# Side-chain replacements in a minibinder for ribosomal protein L29

An arginine stands out on the helical face of this target, the 50S ribosomal protein L29 from Nitrospirota. In the starting model, two helices of a 90-residue minibinder converged on it, each offering an acidic side chain.

Target sequence: MKAVAVDVAEGYVSVNPLFLKKFDKDMVKELYENLNKAMTATRNEKLDLTDQAALRMRNMRLQRLHNAMIILRNTAREKRIPL

Starting binder sequence: QIEELAAEFKSPSDNIEDLAFFGDQLLNYFMEAVNPDGSKSSEAIKKGLIDSYRALQDLENSDKDSEEKLKAMKSIAEKMLEEFEKYQNQ

A model of the two together, with the target as the first chain:
Amino acid sequence: MKAVAVDVAEGYVSVNPLFLKKFDKDMVKELYENLNKAMTATRNEKLDLTDQAALRMRNMRLQRLHNAMIILRNTAREKRIPL
Amino acid sequence: QIEELAAEFKSPSDNIEDLAFFGDQLLNYFMEAVNPDGSKSSEAIKKGLIDSYRALQDLENSDKDSEEKLKAMKSIAEKMLEEFEKYQNQ
């Protein structure tokens, strides 16, 4: 699931309800953990916070990861999987 | 829009991941919205926003318990909103 989280951040994978349809409880939990870890790693990358172009590019990755986490939370709720 | 971000801040409750992401969004939006005119006031606002954001990062990465983190992170995010609103209303 770590590689999936990296691909989500880069925009190569879309986490949607069809993608998640065959996920069991353990896969859902594992993907959520790895998405959150990718968020923290991306946030903690060395970056000049006054560099607005670099900050914007980081924010795009953070937004992709967060959107995937929201969709995953909704799917977990429908499947009654505690995250 | 700042109004949409403020509404989302009031909506996310007791989730550290969402507060950290909200801090990321505030920083990105505020740094773009403060015009780079080179004035001392403009640079002071940017510095304050960056300092507040780094305090959020430090809290998220700390070993403090979750309730303590949530309370402190909410306080910092509220300060970031107040600082930017003052800038916009000048």
């Amino acid at each position: 699931m770590k590689a999936v989280a990296v691909d989500v951040a880069e925009g190569y994978v879309s986490v949607n309800p069809l993608f998640l349809k065959k996920f069991d409880k353990d896969m859902v939990k594992e993907l959520y953990e790895n998405l959150n870890k990718a968020m923290t790693a991306t946030r903690n990358e060395k970056l000049d916070l006054t560099d607005q172009a670099a900050l914007r590019m980081r924010n795009m990755r953070l937004q992709r990861l967060h959107n995937a986490m929201i969709i995953l939370r909704n799917t977990a709720r429908e499947k009654r999987i505690p995250l | 829009q700042i109004e949409e971000l403020a509404a989302e801040f009031k909506s996310p409750s007791d989730n550290i991941e969402d507060l950290a992401f909200f801090g990321d969004q505030l920083l990105n939006y505020f740094m773009e919205a403060v015009n780079p005119d080179g004035s001392k006031s403009s640079e002071a606002i940017k510095k304050g926003l960056i300092d507040s954001y780094r305090a959020l990062q430090d809290l998220e990465n700390s070993d403090k318990d979750s309730e303590e983190k949530l309370k402190a992170m909410k306080s910092i995010a509220e300060k970031m909103l107040e600082e930017f609103e003052k800038y916009q209303n000048q």

The labels given here rest on computed structures and predicted interface quality, not on affinity measurements.

That arginine, target Arg43, formed salt bridges with binder Asp24 on helix 2 and Glu60 on helix 3. The site also included a hydrophobic patch around target Met39 and Leu62, and another at Leu55 and the loop residue Leu49. Each round altered the running best, initially the starting binder, and was compared with it.

## Round 1: p.Ala20Val + p.Phe21Trp + p.Gln57Leu

These three replacements were together predicted to impair binding, and were dropped. Binder Trp21 kept phenylalanine's contacts with target Met39, Leu62, Gln63 and His66, while Val20 leaned more fully on target Arg43. On helix 3, Leu57 could not reproduce glutamine's hydrogen bond to that arginine's backbone. This loss may have mattered, but the replacements were not separated.

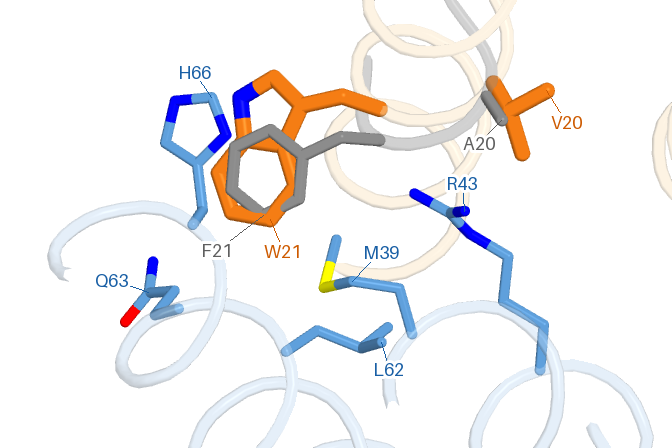
Binder p.Phe21Trp and p.Ala20Val near target Met39, Arg43 and Leu62, with old side chains gray, new ones orange and target residues blue. Here and below, any dashes link polar atoms that lie close in one sampled model; some don't hold up in repeat predictions, and the text doesn't count them.

## Round 2: p.Phe21Thr + p.Arg54Lys + p.Gln57Tyr

By the model, this combination was far less likely to bind. It could not be placed reliably on the target, so its contacts were unknown. Threonine is much smaller than the ring that had covered target Met39 and Leu62, but the binder's contacts with target Leu49 (from Arg54) and Arg43 (from Gln57) were also at stake.

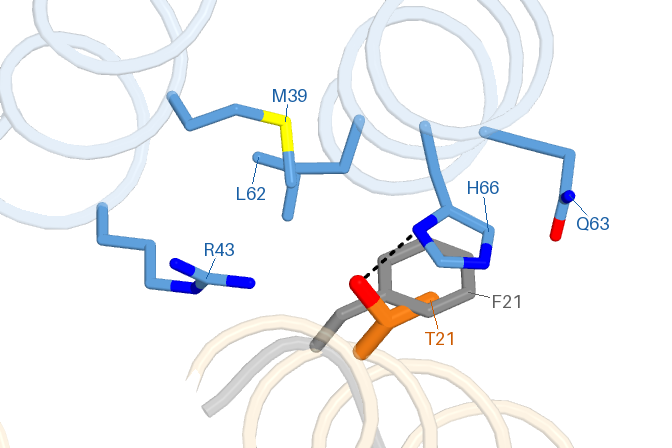
Binder p.Phe21Thr with target Met39, Leu62, Gln63 and His66.

## Round 3: p.Glu17Gly

Glycine at binder position 17 was predicted to be tolerated, with no real gain, so the running best stood. Glutamate had rested against target Asn36, whereas glycine only grazed Arg43. That helix 2 side chain apparently contributed little.

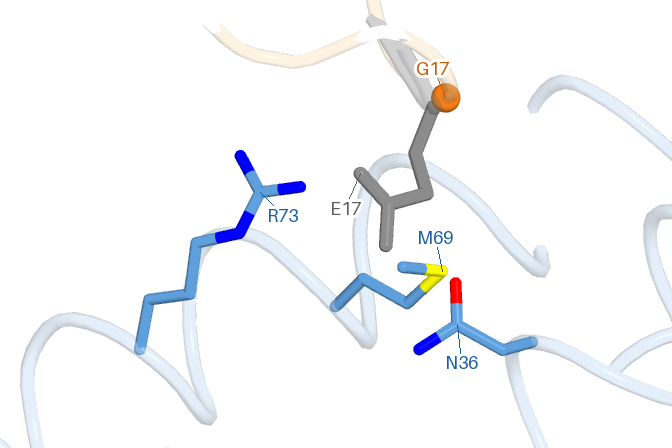
Binder p.Glu17Gly near target Asn36, Met69 and Arg73.

## Round 4: p.Asp24Asn

The modelled interaction got weaker when binder Asp24 became asparagine. The neutral amide still touched target Leu62 and made hydrogen bonds to Arg58 and Asn59, but the salt bridge to Arg43 was gone. Because the two side chains are nearly the same size, the missing charge was the likeliest cause.

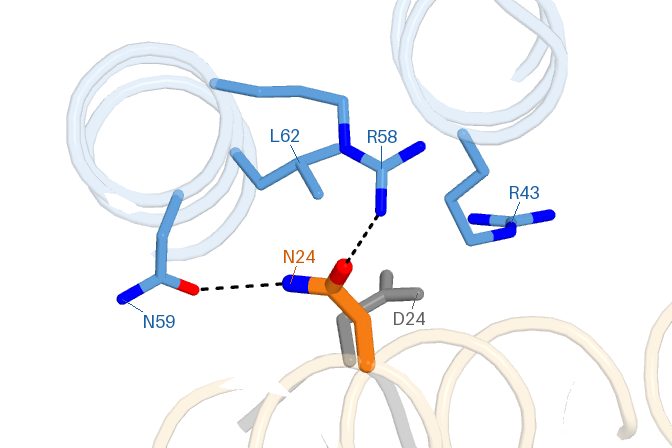
Binder p.Asp24Asn among target Arg43, Arg58, Asn59 and Leu62.

## Round 5: p.Phe21Leu

Leucine at binder position 21 was expected to give a much weaker binder. It still reached target Leu62 and His66 but no longer Met39 or Gln63, and binder Gln25 lost its hydrogen bond to target Asn59. Hydrophobicity alone seemed insufficient: a broad, flat ring could span a surface that a shorter, branched side chain could not.

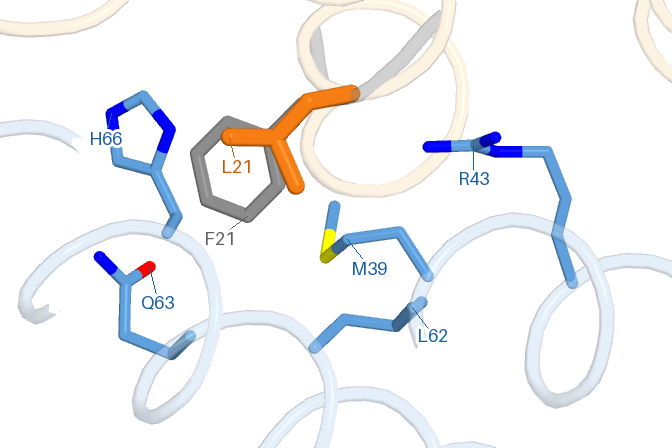
Binder p.Phe21Leu beside target Met39, Leu62, Gln63 and His66.

## Round 6: p.Tyr53His

Histidine at binder position 53 was predicted to be severely damaging. From helix 3, tyrosine had lain against target Leu49 and hydrogen-bonded to Arg58; the shorter histidine did neither and contacted Arg43 instead. Binder Leu27 also came away from target Leu49 and Leu55. New contacts elsewhere apparently could not compensate.

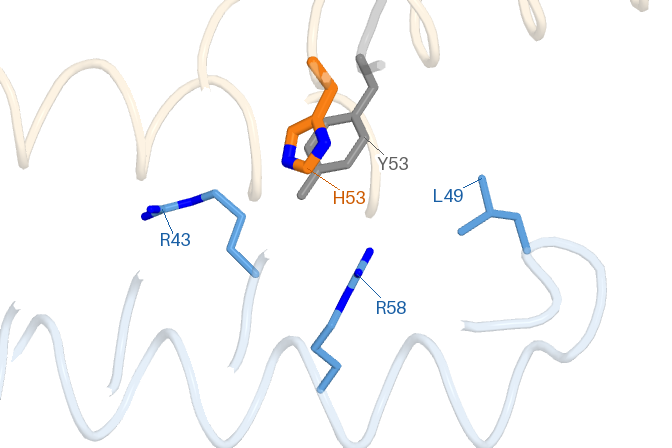
Binder p.Tyr53His with target Arg43, Leu49 and Arg58.

## Round 7: p.Asp18Gly + p.Phe21Leu + p.Asn61His

This set was predicted to impair binding greatly. No dependable bound arrangement emerged. Binder Asp18 had paired with target Arg73, and Asn61 had hydrogen-bonded to target Asn44. Since p.Phe21Leu alone had brought a large predicted loss, the result said little about the other two replacements.

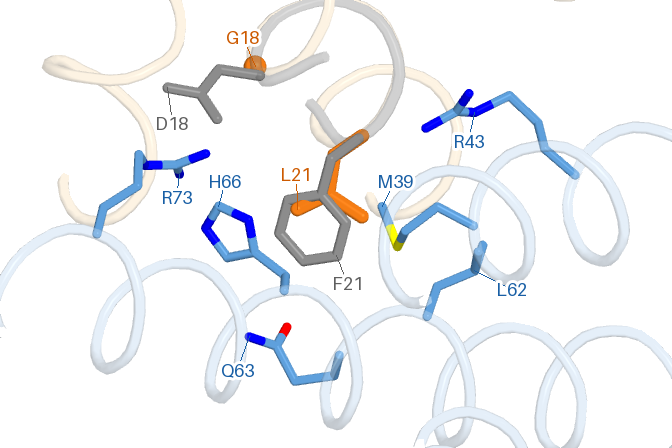
Binder p.Phe21Leu and p.Asp18Gly near target Met39, Leu62, His66 and Arg73.

## Round 8: p.Asp18Leu

With leucine at binder position 18, the design was about as likely to bind, by the model, and was not adopted. Leucine gave up the salt bridge to target Arg73 and merely brushed His66. However, binder Asp14 now paired with that arginine and binder Phe9 lay against it, which may have covered the loss.

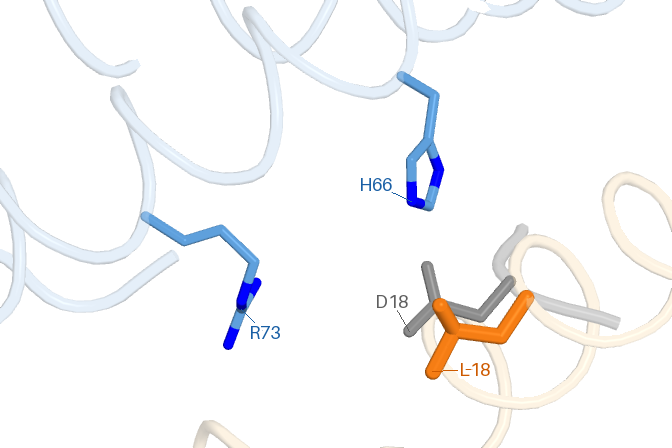
Binder p.Asp18Leu beside target His66 and Arg73.

## Round 9: p.Glu17Asn

Asparagine at binder position 17 left the modelled interaction essentially unchanged, and was not kept. It hydrogen-bonded to target Asn36, which glutamate had rested against, and binder Glu60 gained a hydrogen bond to target Thr40. Exposed hydrogen bonds often add little, because water already satisfies the same groups.

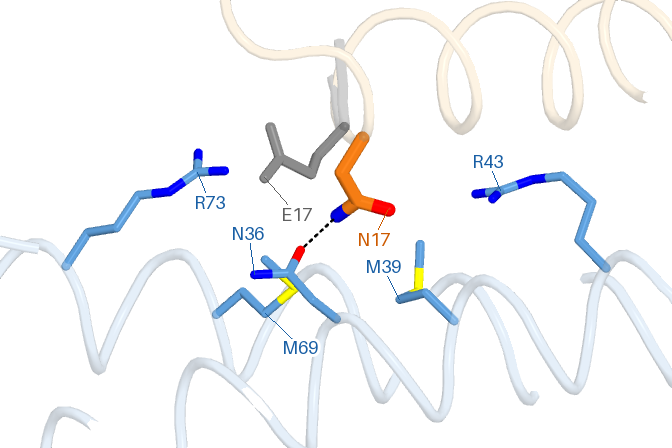
Binder p.Glu17Asn near target Asn36, Met69 and Arg73.

## Round 10: p.Phe21His + p.Glu32Asn + p.Tyr53Asn

The design carrying all three was expected to be a far weaker binder. Its His21 retained target Gln63 and His66 but missed the hydrophobic Met39 and Leu62. Binder Asn53 scarcely reached target Leu49 and Arg58, and Asn32 traded a salt bridge with target Arg56 for contact with Gln52, including a backbone hydrogen bond. Either aromatic position could plausibly explain the loss.

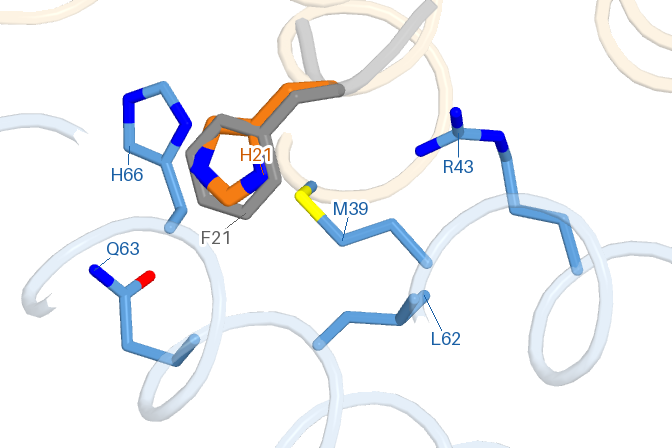
Binder p.Phe21His with target Met39, Leu62, Gln63 and His66.

## Round 11: p.Tyr53Phe

Removing just the hydroxyl of binder Tyr53 made the modelled interaction much weaker. The ring still met target Leu49, but the hydrogen bond to Arg58 disappeared, and a new salt bridge from binder Asp24 to that arginine did not rescue the design. Together with the histidine result, this suggested that the position needed a polar tip at tyrosine's full reach.

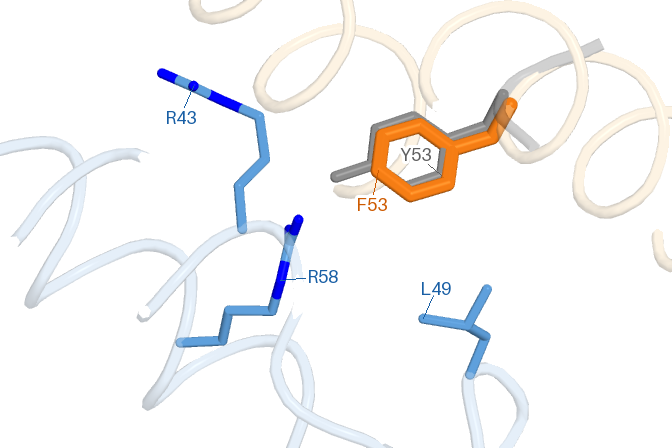
Binder p.Tyr53Phe with target Arg43, Leu49 and Arg58.

## Round 12: p.Leu27Phe

Phenylalanine at binder position 27 was predicted to improve binding, and this design became the running best. Like leucine, the new helix 2 residue lay against target Leu49 and Leu55, while binder Tyr53 now also nestled against target Arg58. The larger ring probably filled the space beside the two leucines more completely, burying more nonpolar surface.

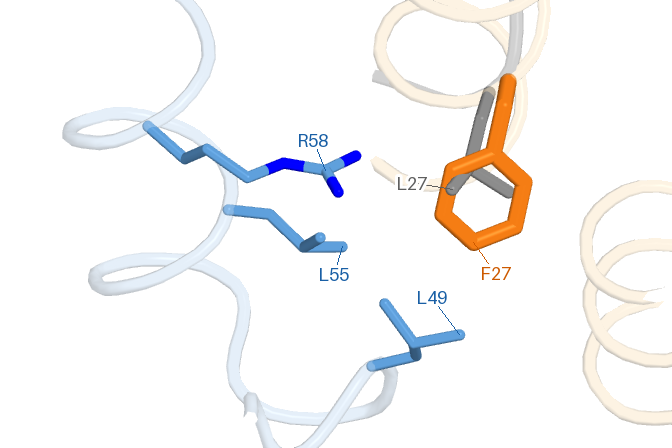
Binder p.Leu27Phe near target Leu49, Leu55 and Arg58.

## Round 13: p.Asp24Asn

On the Phe27 background, asparagine at binder position 24 again made the design less likely to bind, by the model. It exchanged the salt bridge with target Arg43 for hydrogen bonds to Arg58 and Asn59, and binder Tyr53 no longer rested on target Arg58. The preference for a charge appeared to hold in both backgrounds.

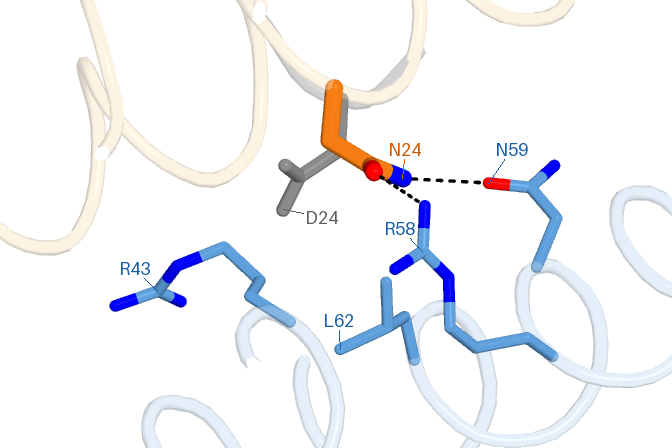
Binder p.Asp24Asn with target Arg43, Arg58, Asn59 and Leu62.

## Round 14: p.Asp24Met

Methionine at the same binder position was predicted to be highly damaging. It touched target Arg43, Arg58 and Leu62 but could form no salt bridge, and binder Gln25 lost its hydrogen bond to target Gln63. A nonpolar chain between two arginines offers their charges no partner, which may explain why it fared worse than asparagine.

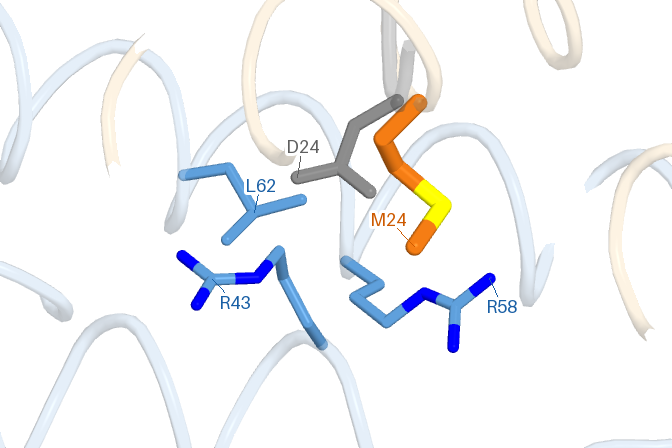
Binder p.Asp24Met among target Arg43, Arg58 and Leu62.

## Round 15: p.Ala20His + p.Asn28Asp + p.Arg54Pro

A large loss of binding was predicted for this combination. Binder His20 gained a hydrogen bond to target Arg43, and Asp28 reached target Leu55 as well as Asn59. Pro54 largely lost arginine's contact with target Leu49, and binder Gln25 and Asn61 lost hydrogen bonds to target Gln63 and Asn44. Proline lacks a backbone NH and may have strained helix 3, though it was not tested alone.

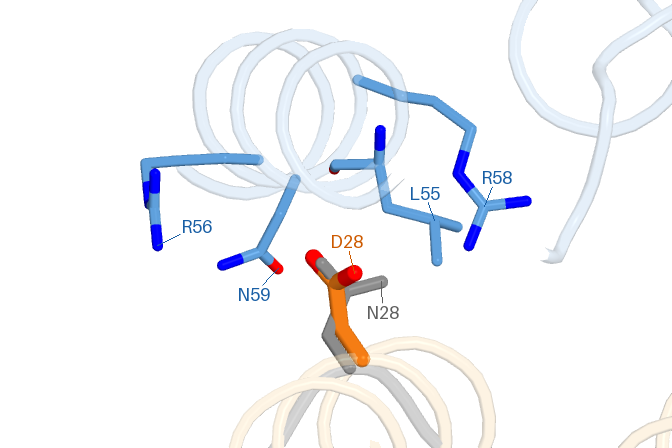
Binder p.Asn28Asp near target Leu55, Arg56, Arg58 and Asn59.

## Round 16: p.Phe21Leu

Leucine at binder position 21, now alongside Phe27, was once more expected to yield a far weaker binder. Contact with target Met39 and Gln63 vanished as before, and binder Met31 parted from target Leu55. The ring at position 27 evidently could not stand in for the one at 21.

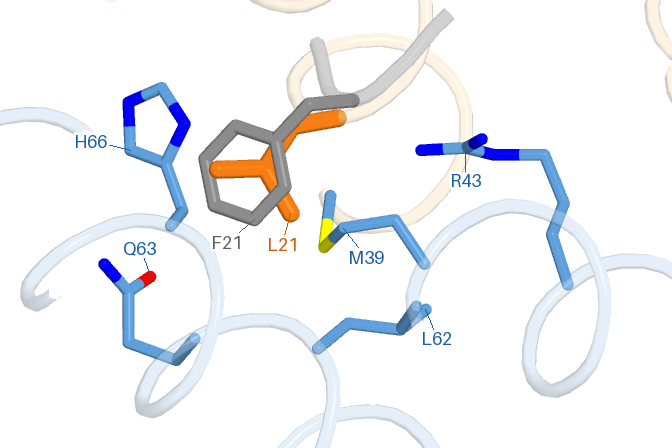
Binder p.Phe21Leu with target Met39, Leu62, Gln63 and His66.

## Round 17: p.Asn28Tyr + p.Glu60Asp + p.Glu78Ala

Together these replacements were predicted to be advantageous, and all three entered the running best. Binder Asn28 had touched only target Asn59, whereas Tyr28 extended across Leu55, Arg56 and Asn59. Binder Asp60 preserved the salt bridge to target Arg43 and added a hydrogen bond to Asn44. Position 78, on binder helix 4, had no lasting target contact before or after.

Binder Tyr29 also gained a hydrogen bond to target Gln63, although binder Glu32 lost its salt bridge to target Arg56, and Met31 its backbone hydrogen bond to target Gln52. Broader coverage and the new hydrogen bonds were plausible contributors, but no single replacement could be credited.

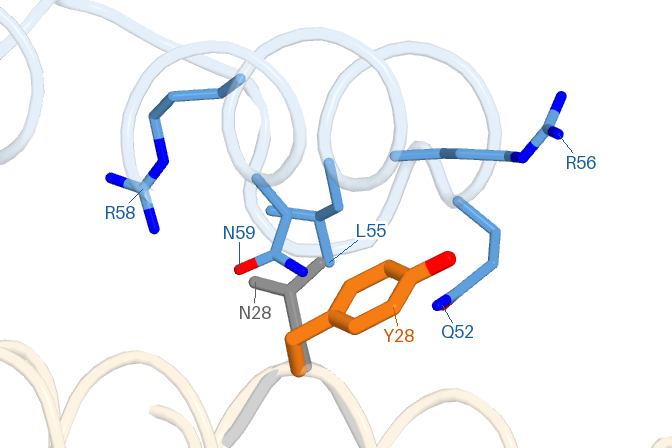
Binder p.Asn28Tyr beside target Leu55, Arg56 and Asn59.

## Round 18: p.Gln90Asn

Shortening the binder's C-terminal side chain was predicted to be neutral, and the running best was retained. Neither glutamine nor asparagine made a persistent contact with the target from this loop position.

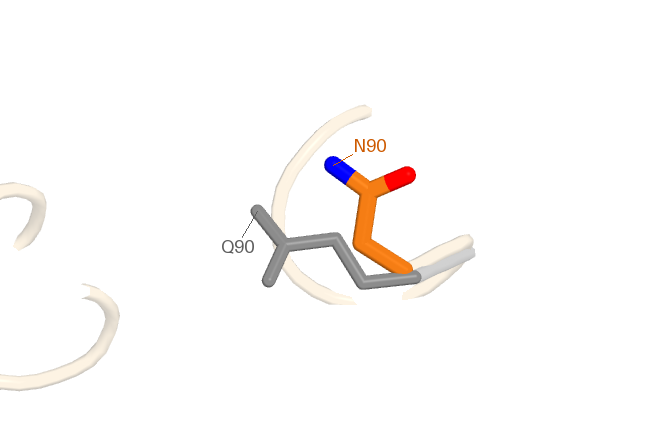
Binder p.Gln90Asn, with no target residue near enough to be drawn.

## The resulting design and the target's preferences

The best design overall came from round 17 and carried p.Leu27Phe + p.Asn28Tyr + p.Glu60Asp + p.Glu78Ala. Its interface was modelled with confidence, and it was expected to be a stronger binder than the starting design.

Final binder sequence: QIEELAAEFKSPSDNIEDLAFFGDQLFYYFMEAVNPDGSKSSEAIKKGLIDSYRALQDLDNSDKDSEEKLKAMKSIAAKMLEEFEKYQNQ

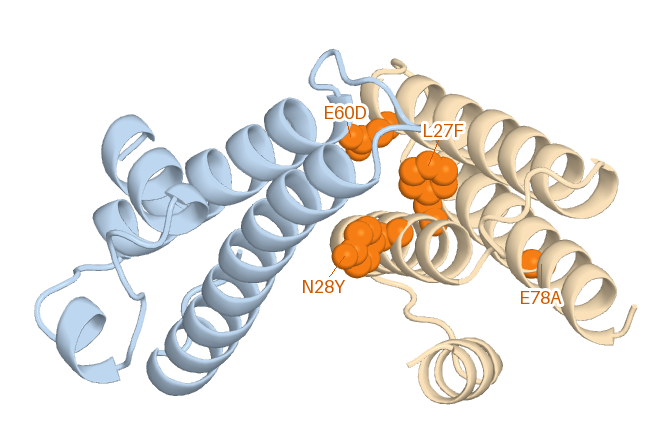
The whole final complex, with the target pale blue, the binder pale orange and side chains that differ from the start as orange spheres.

The predictions favored a core of three binder aromatics: Phe21 spanning target Met39, Leu62, Gln63 and His66; Phe27 against target Leu49 and Leu55; and Tyr53, with its ring on target Leu49 and its hydroxyl reaching Arg58. They also favored binder Asp24 paired with target Arg43. Binder Tyr28 and Asp60 were supported only as part of a combination, while positions 17, 18 and 90 tolerated the single replacements tried.

The changes to avoid, by these models, were a smaller side chain at binder position 21, a neutral one at 24, and loss of tyrosine's length or hydroxyl at 53. Proline within helix 3 and replacement of binder Gln57 also warranted caution, though neither was examined in isolation.